The target is a RidA family protein from Actinomycetes.

Target sequence: MTITIETTPVDETGRLVHAEDATAQLCLAFARLESALAARGLGASAITGLLVRTCTPADPSDLADLVEEWLDGAPVPVDLVGVAHLALPGMLVELSAQVPFTHSDPDPKDRP

Starting nanobody, numbered sequentially along the chain: EVQLVESGGGLVQAGGSLRLSCVASGIIFSKDIMAWYRQPPGNERDWVATILRRRAFYADSVKGRFTVSRDNAKNTLYLQMNSLEPEDTATYYCWDITREIWGQGTLVTVSS

The predicted pose of the binder on its target:
């Protein structure tokens, strides 16, 4: 059984940051994903599927390089999908990560 | 207590260079996602650059002029700023995105 963690480029007050800058938004979304994984004792290697939704006019392949760097060789299936809109005006990126549910054994390698 | 302290700001002529430092105490940040942000006078904080594992990512406005690096032995994050323009005038902050800790900022003023 898996759950989905969704992260977005909003700050601690819920405001969108870095409107119009997809690279900055993706970096922030990844930082939030790292925090959410760490709260569960997990690392990126626990992700069983990663969906990146984007509505940037820029070439989506530019974001793929950032995703590859973040994964650092972890064998995670990634879908990078263009959409017409995301939840907030100016939001260009949203992450969804599938991870094991809470009754999965803790994996020491998921804790740095 | 964990702290981030920026230094190296000052007044510089357009076309000049500065190197900012961000020294961390109370943590080892070698695996953290670290970023530089800036807040121009009277404006919101803007993302400048992020170092993610082995690679740095930059806002379009600074690409080719700014370089982020990190010295793990000194627990220090650097921002080398070249070809400075008046639009780069701002208070520059380092941010440990992973731990959600901000520095106090260092002012950079670029005169024309």
């Amino acid at each position: 059984m898996t759950i989905t963690i969704e992260t977005t480029p909003v700050d601690e007050t819920g405001r969108l940051v870095h409107a119009e800058d997809a690279t900055a938004q993706l970096c922030l979304a990844f930082a939030r994903l790292e925090s959410a994984l760490a709260a569960r004792g997990l690392g990126a290697s626990a992700i069983t599927g990663l969906l990146v939704r984007t509505c940037t006019p820029a070439d989506p392949s530019d974001l793929a390089d950032l995703v590859e760097e973040w994964l650092d060789g972890a064998p995670v299936p990634v879908d990078l999908v263009g959409v017409a809109h995301l939840a907030l005006p100016g939001m260009l990126v949203e992450l969804s990560a599938q991870v094991p549910f809470t009754h999965s054994d803790p994996d020491p390698k998921d804790r740095p | 207590e964990v702290q981030l302290v920026e230094s190296g700001g000052g007044l510089v002529q357009a076309g000049g260079s500065l190197r900012l430092s961000c020294v961390a105490s109370g943590i080892i940040f070698s695996k953290d996602i670290m970023a530089w942000y800036r807040q121009p006078p009277g404006n919101e904080r803007d993302w400048v650059a992020t170092i993610l594992r082995r690679r740095a990512f930059y806002a379009d406005s600074v690409k080719g002029r700014f370089t982020v690096s990190r010295d793990n032995a000194k627990n220090t994050l650097y921002l080398q700023m070249n070809s400075l323009e008046p639009e780069d005038t701002a208070t520059y902050y380092c941010w440990d995105i992973t731990r959600e800790i901000w520095g106090q900022g260092t002012l950079v003023t670029v005169s024309s």

All structures and binding effects described here are inferred by computation, and none has been observed in an experiment.

The first step, R53→G in the binder's CDR2, comes out far behind the starting design in the prediction. The arginine forms a salt bridge with target E34, hydrogen-bonds to the backbone of E69 and W70, and lies against W70 and D72. With glycine, the binder cannot be placed with confidence, which suggests that this long, charged side chain is an anchor. The starting design remains the baseline.

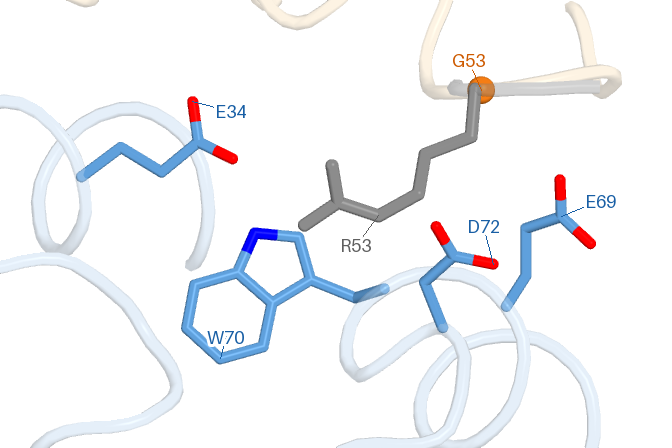
R53→G near target E34, E69, W70 and D72, with the old side chain gray, the new one orange and target residues blue. Here and below, any dashes link polar atoms that lie close in one sampled model; the description keeps to bonds found in a majority of the models.

I33→L, in CDR1, comes out behind. The isoleucine rests against A31 and E34 on a target helix, whereas the leucine variant has no reliable docking position. The two residues are equally large and similarly hydrophobic, so the difference probably lies in shape, with isoleucine branching closer to the backbone.

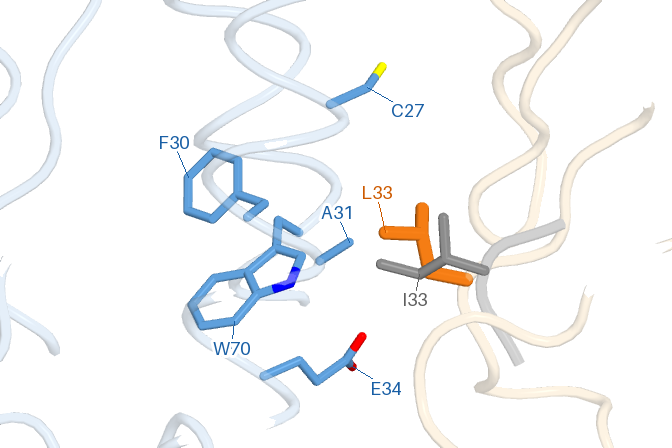
I33→L beside target F30, A31, E34 and W70.

In CDR3, I97→A comes out ahead in the prediction and becomes the baseline. Alanine keeps the contact with target A31, and the smaller side chain may let the binder settle differently against that helix. Binder R53 gains a backbone hydrogen bond to target E69 and F57 reaches C27. The gain comes despite framework W47 losing target D21 and T23, and binder D60 approaching the like charge of D21.

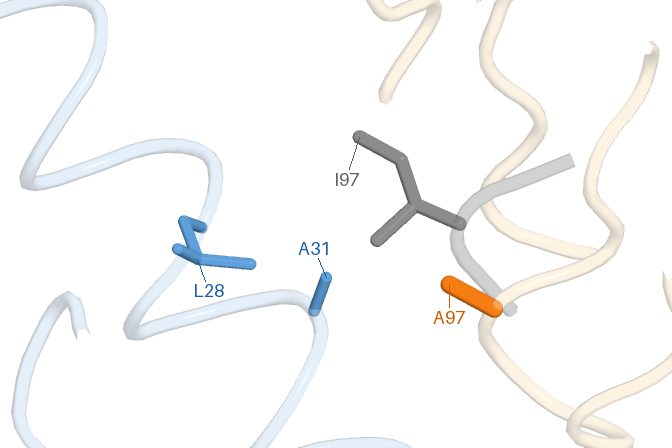
I97→A with target L28 and A31.

The prediction puts L52→E, in CDR2, far behind the new baseline. Leucine sits among target L66, E69 and W70, and with glutamate no dependable complex emerges. A carboxylate here would be costly to shield from water and would also face the negative charge of E69.

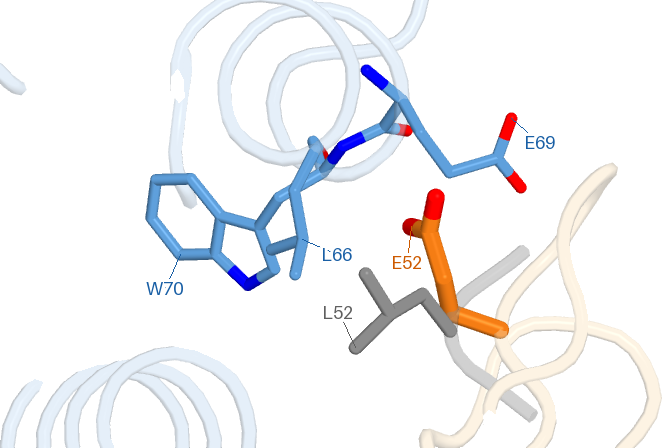
L52→E laid onto the earlier pose, near target L66, E69 and W70.

A97→R also falls far behind. Where alanine fits against target A31, arginine leaves the binder's placement uncertain. The likely reading is that this close approach to the helix has no room for a long, charged side chain.

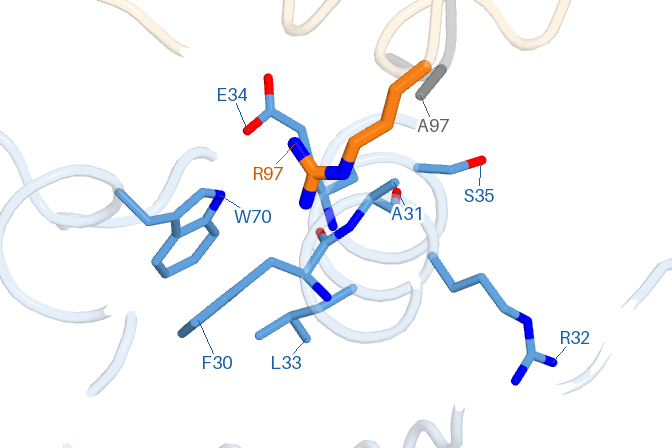
A97→R laid onto the earlier pose, around target F30, A31, E34 and S35.

With T50→D in CDR2, the design comes out far behind. Threonine touches target C27, and the aspartate variant yields no trustworthy arrangement of the two chains. A largely nonpolar cysteine presumably offers little to compensate a charge that is losing its water.

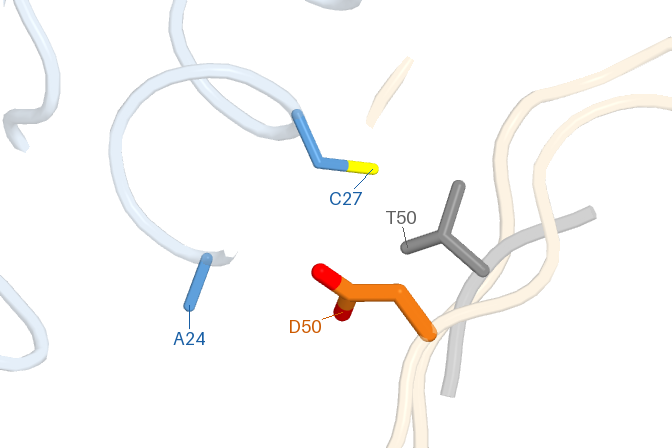
T50→D next to target A24 and C27.

T98→R, in CDR3, moves ahead in the prediction and is carried forward with A97. Threonine hydrogen-bonds to target E34; arginine gives up that bond and lies against A38, a turn further along the helix. Elsewhere, binder K31 gains a salt bridge with target D72, I33 reaches F30, and D60 moves away from D21, although binder D32 now sits near the like charge of E34. Arginine makes no salt bridge itself, so the benefit may come from its reach and from adding positive charge near an acidic surface.

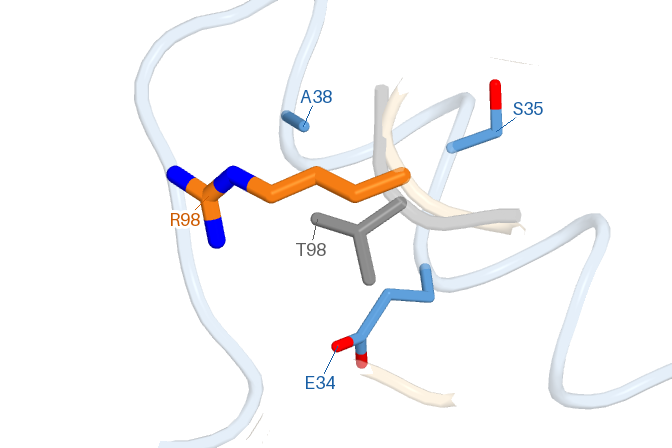
T98→R along target E34, S35 and A38.

A97→D lands far behind this baseline. Aspartate still touches target A31, but binder I33 loses F30 and W70. A new contact between framework Y37 and target H18, and relief of the repulsion between binder D32 and target E34, do not make up for it. Taken with arginine and isoleucine, this suggests that position 97 is best kept both small and uncharged.

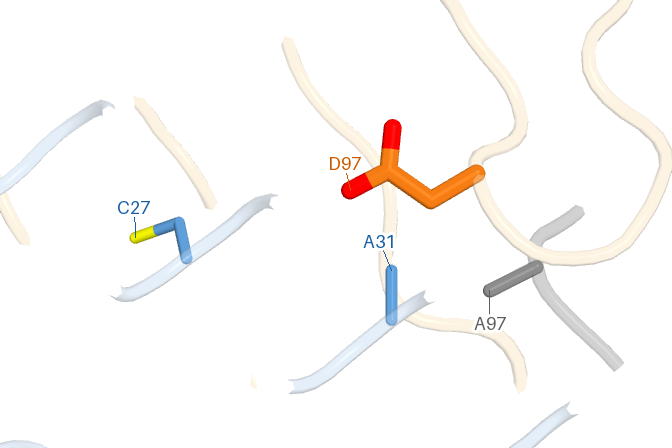
A97→D facing target C27 and A31.

Reversing the charge with R98→D leaves the design far behind in the prediction. The contact with target A38 gives way to a slight brush with S35. Binder K31 loses its salt bridge to D72 and I33 loses E34, while new contacts, including a salt bridge from binder R55 to target D65, fail to compensate. Position 98 thus runs from positive through neutral to negative in order of preference, as one might expect near target E34.

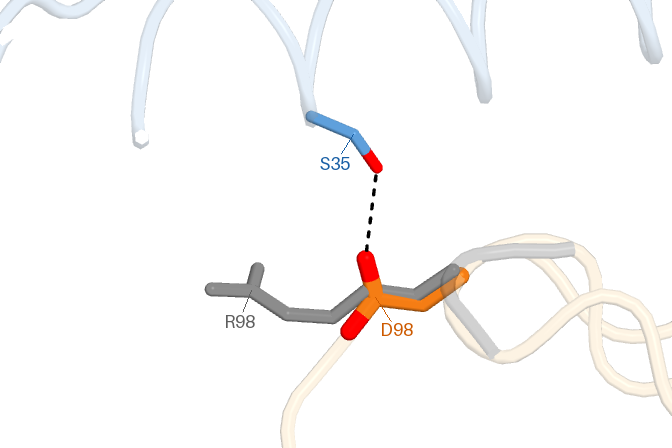
R98→D near target S35, with the old binder laid onto the new pose.

T50→V comes out far behind. Valine has nearly the shape of threonine and still touches target C27, but binder L52 loses L66 and R53 loses its backbone hydrogen bond to E69. The contacts do not explain so large an effect from replacing a hydroxyl with a methyl. Since aspartate also falls behind, a small, neutral, polar residue seems preferred, perhaps because the hydroxyl supports the binder's own structure.

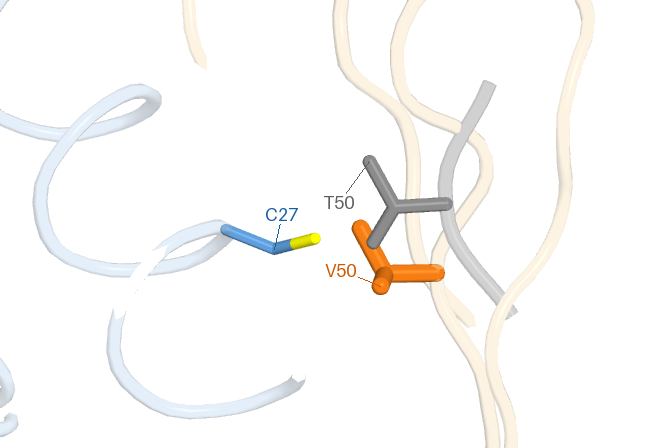
T50→V against target C27.

The CDR2 mutation R54→M is far behind in the prediction as well. Methionine keeps the backbone hydrogen bond to target E69 but cannot form arginine's salt bridge with D72, and neighboring R53 loses its own backbone bond to E69. Binder R98 picks up a salt bridge with target E34 without rescuing the design. Length alone is apparently no substitute for charge at position 54.

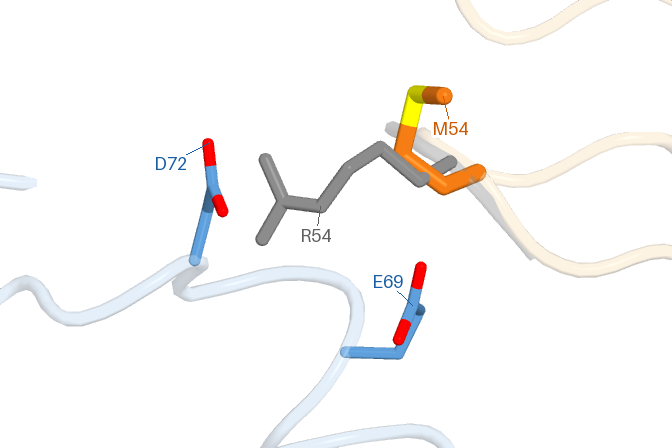
R54→M with target E69 and D72.

L52→Y trails the baseline by a wide margin. Tyrosine retains leucine's contacts with target L66 and E69, adds C27, and hydrogen-bonds to the backbone of E69 and W70. However, the binder shifts: R53 loses its salt bridge to E34 and its backbone bond to E69, and I33 leaves W70. The ring appears to win its own contacts by displacing more valuable ones.

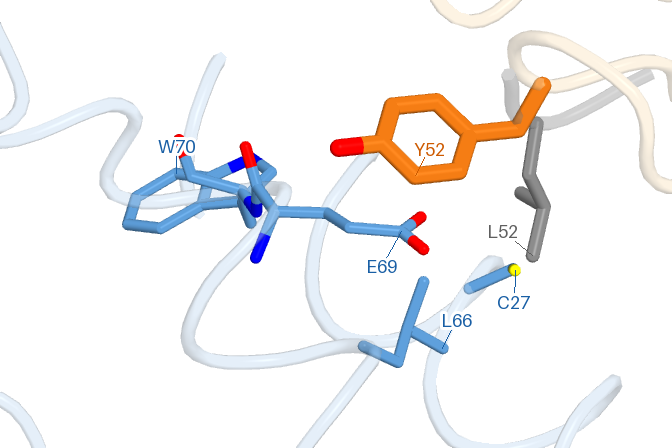
L52→Y among target C27, L66, E69 and W70, with the old binder laid onto the new pose.

R55→A, in CDR2, comes out behind. Alanine, like arginine, touches target E69 and hydrogen-bonds to it through the backbone, so the contacts do not account for the drop. One possibility is that arginine contributes a longer-range attraction to the acidic D65 and E69.

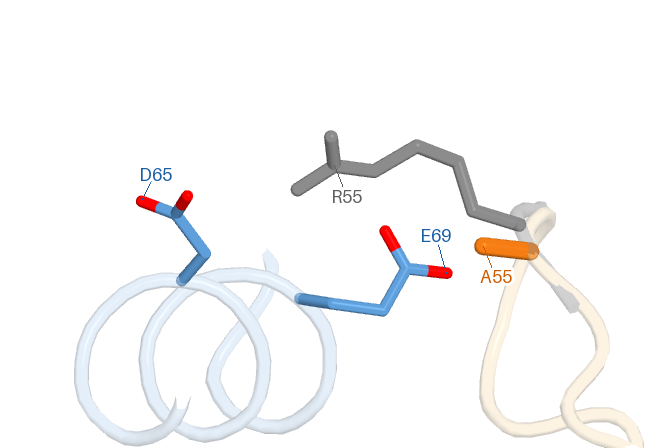
R55→A near target D65 and E69.

The prediction also places W95→K, in CDR3, behind the baseline. Tryptophan rests on target A31, while lysine makes no lasting contact with the target, although binder R98 now touches E34. Positive charge is evidently not useful everywhere, and the broad ring probably covers this nonpolar spot better than a flexible chain can.

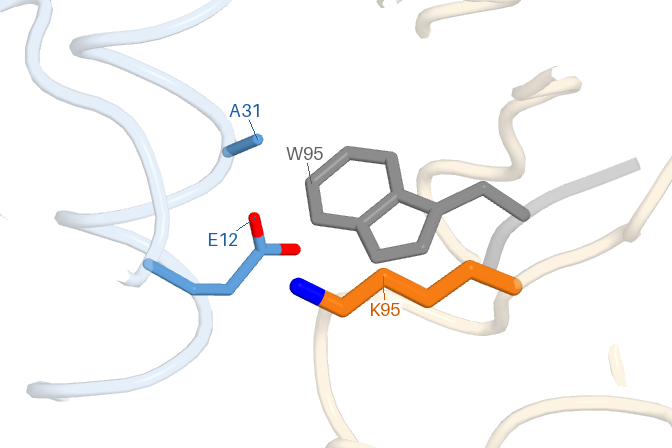
W95→K with target E12 and A31.

R54→E comes out far behind. The salt bridge to target D72 and the backbone bond to E69 both go, leaving glutamate only grazing E69. Binder K31 loses D72 too, and R53 loses its backbone bond to E69; a new salt bridge from framework R45 to target E12 does not offset this. Together with the methionine result, this points to a need for positive charge opposite D72.

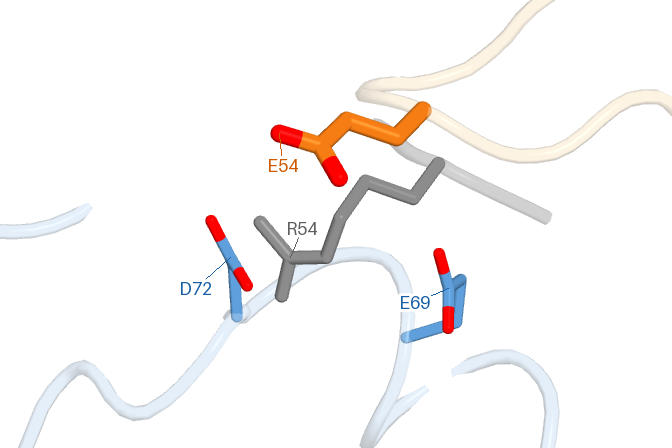
R54→E beside target E69 and D72.

R53→S drops the design far behind in the prediction. Serine only skims target E69 and D72, losing arginine's salt bridge with E34, its hydrogen bonds and its contact with W70. As with glycine, the residue seems too short to span the gap between the two target helices, and it has no charge to offer E34.

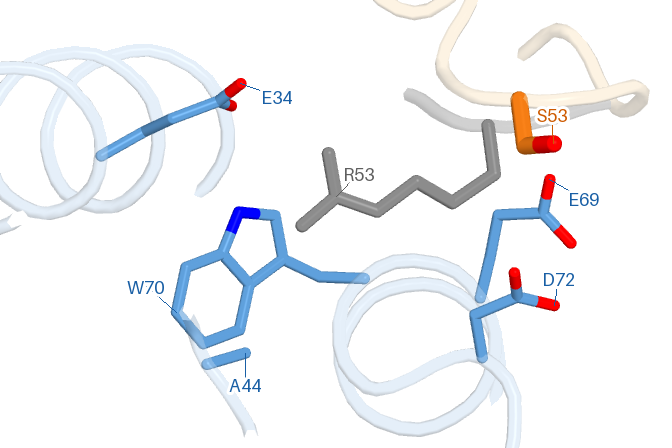
R53→S with target E34, E69, W70 and D72.

L52→I comes out about level with the baseline, and leucine stays. Isoleucine keeps target L66 and E69 and adds C27 and W70, while binder R53 loses its backbone bond to E69. These changes may roughly cancel. Unlike glutamate or tyrosine, a medium-sized aliphatic residue seems to fit here with either branching pattern.

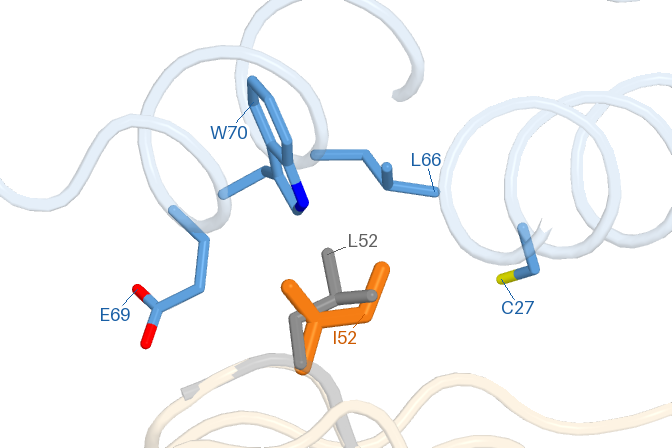
L52→I among target C27, L66, E69 and W70.

The best design overall carries I97→A + T98→R. It comes out far ahead of the starting nanobody in the prediction, with a modelled interface of moderate confidence.

Final sequence: EVQLVESGGGLVQAGGSLRLSCVASGIIFSKDIMAWYRQPPGNERDWVATILRRRAFYADSVKGRFTVSRDNAKNTLYLQMNSLEPEDTATYYCWDARREIWGQGTLVTVSS

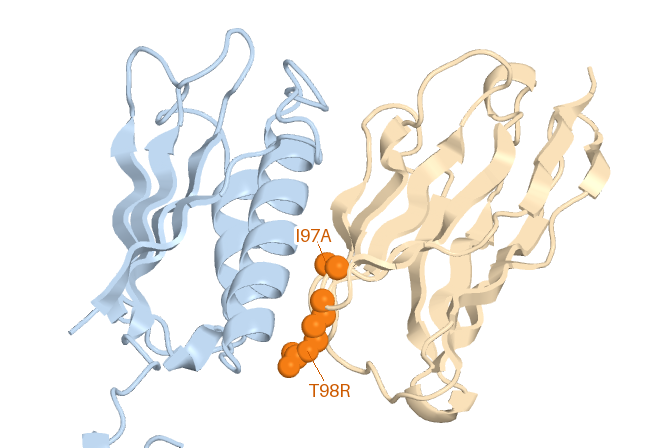
The final complex, with the target pale blue, the binder pale orange and the mutated side chains A97 and R98 as orange spheres.

The predictions favor a binder that covers the nonpolar faces of the two target helices and brings positive charge to the acidic residues around them. CDR2 carries much of this interface. It needs arginine at 53 to link target E34 with the backbone of E69 and W70, and arginine at 54 to pair with D72, while arginine at 55 helps beside E69. Position 52 suits leucine or isoleucine against target L66, and position 50 prefers threonine against C27.

Around target A31, the predictions favor a close fit, with isoleucine at binder position 33, tryptophan at 95 and alanine at 97. Further along that helix, arginine at 98 suits the approach to A38. Binder W47 and F57 also line the modelled interface, but no step tests them.

The changes to avoid, by these predictions, are acidic residues at 50, 52, 54, 97 or 98, positive charge at 95 or 97, a bulky ring at 52, and shortening of the CDR2 arginines. Even similar-looking substitutions, such as leucine at 33 or valine at 50, lower the predicted binding.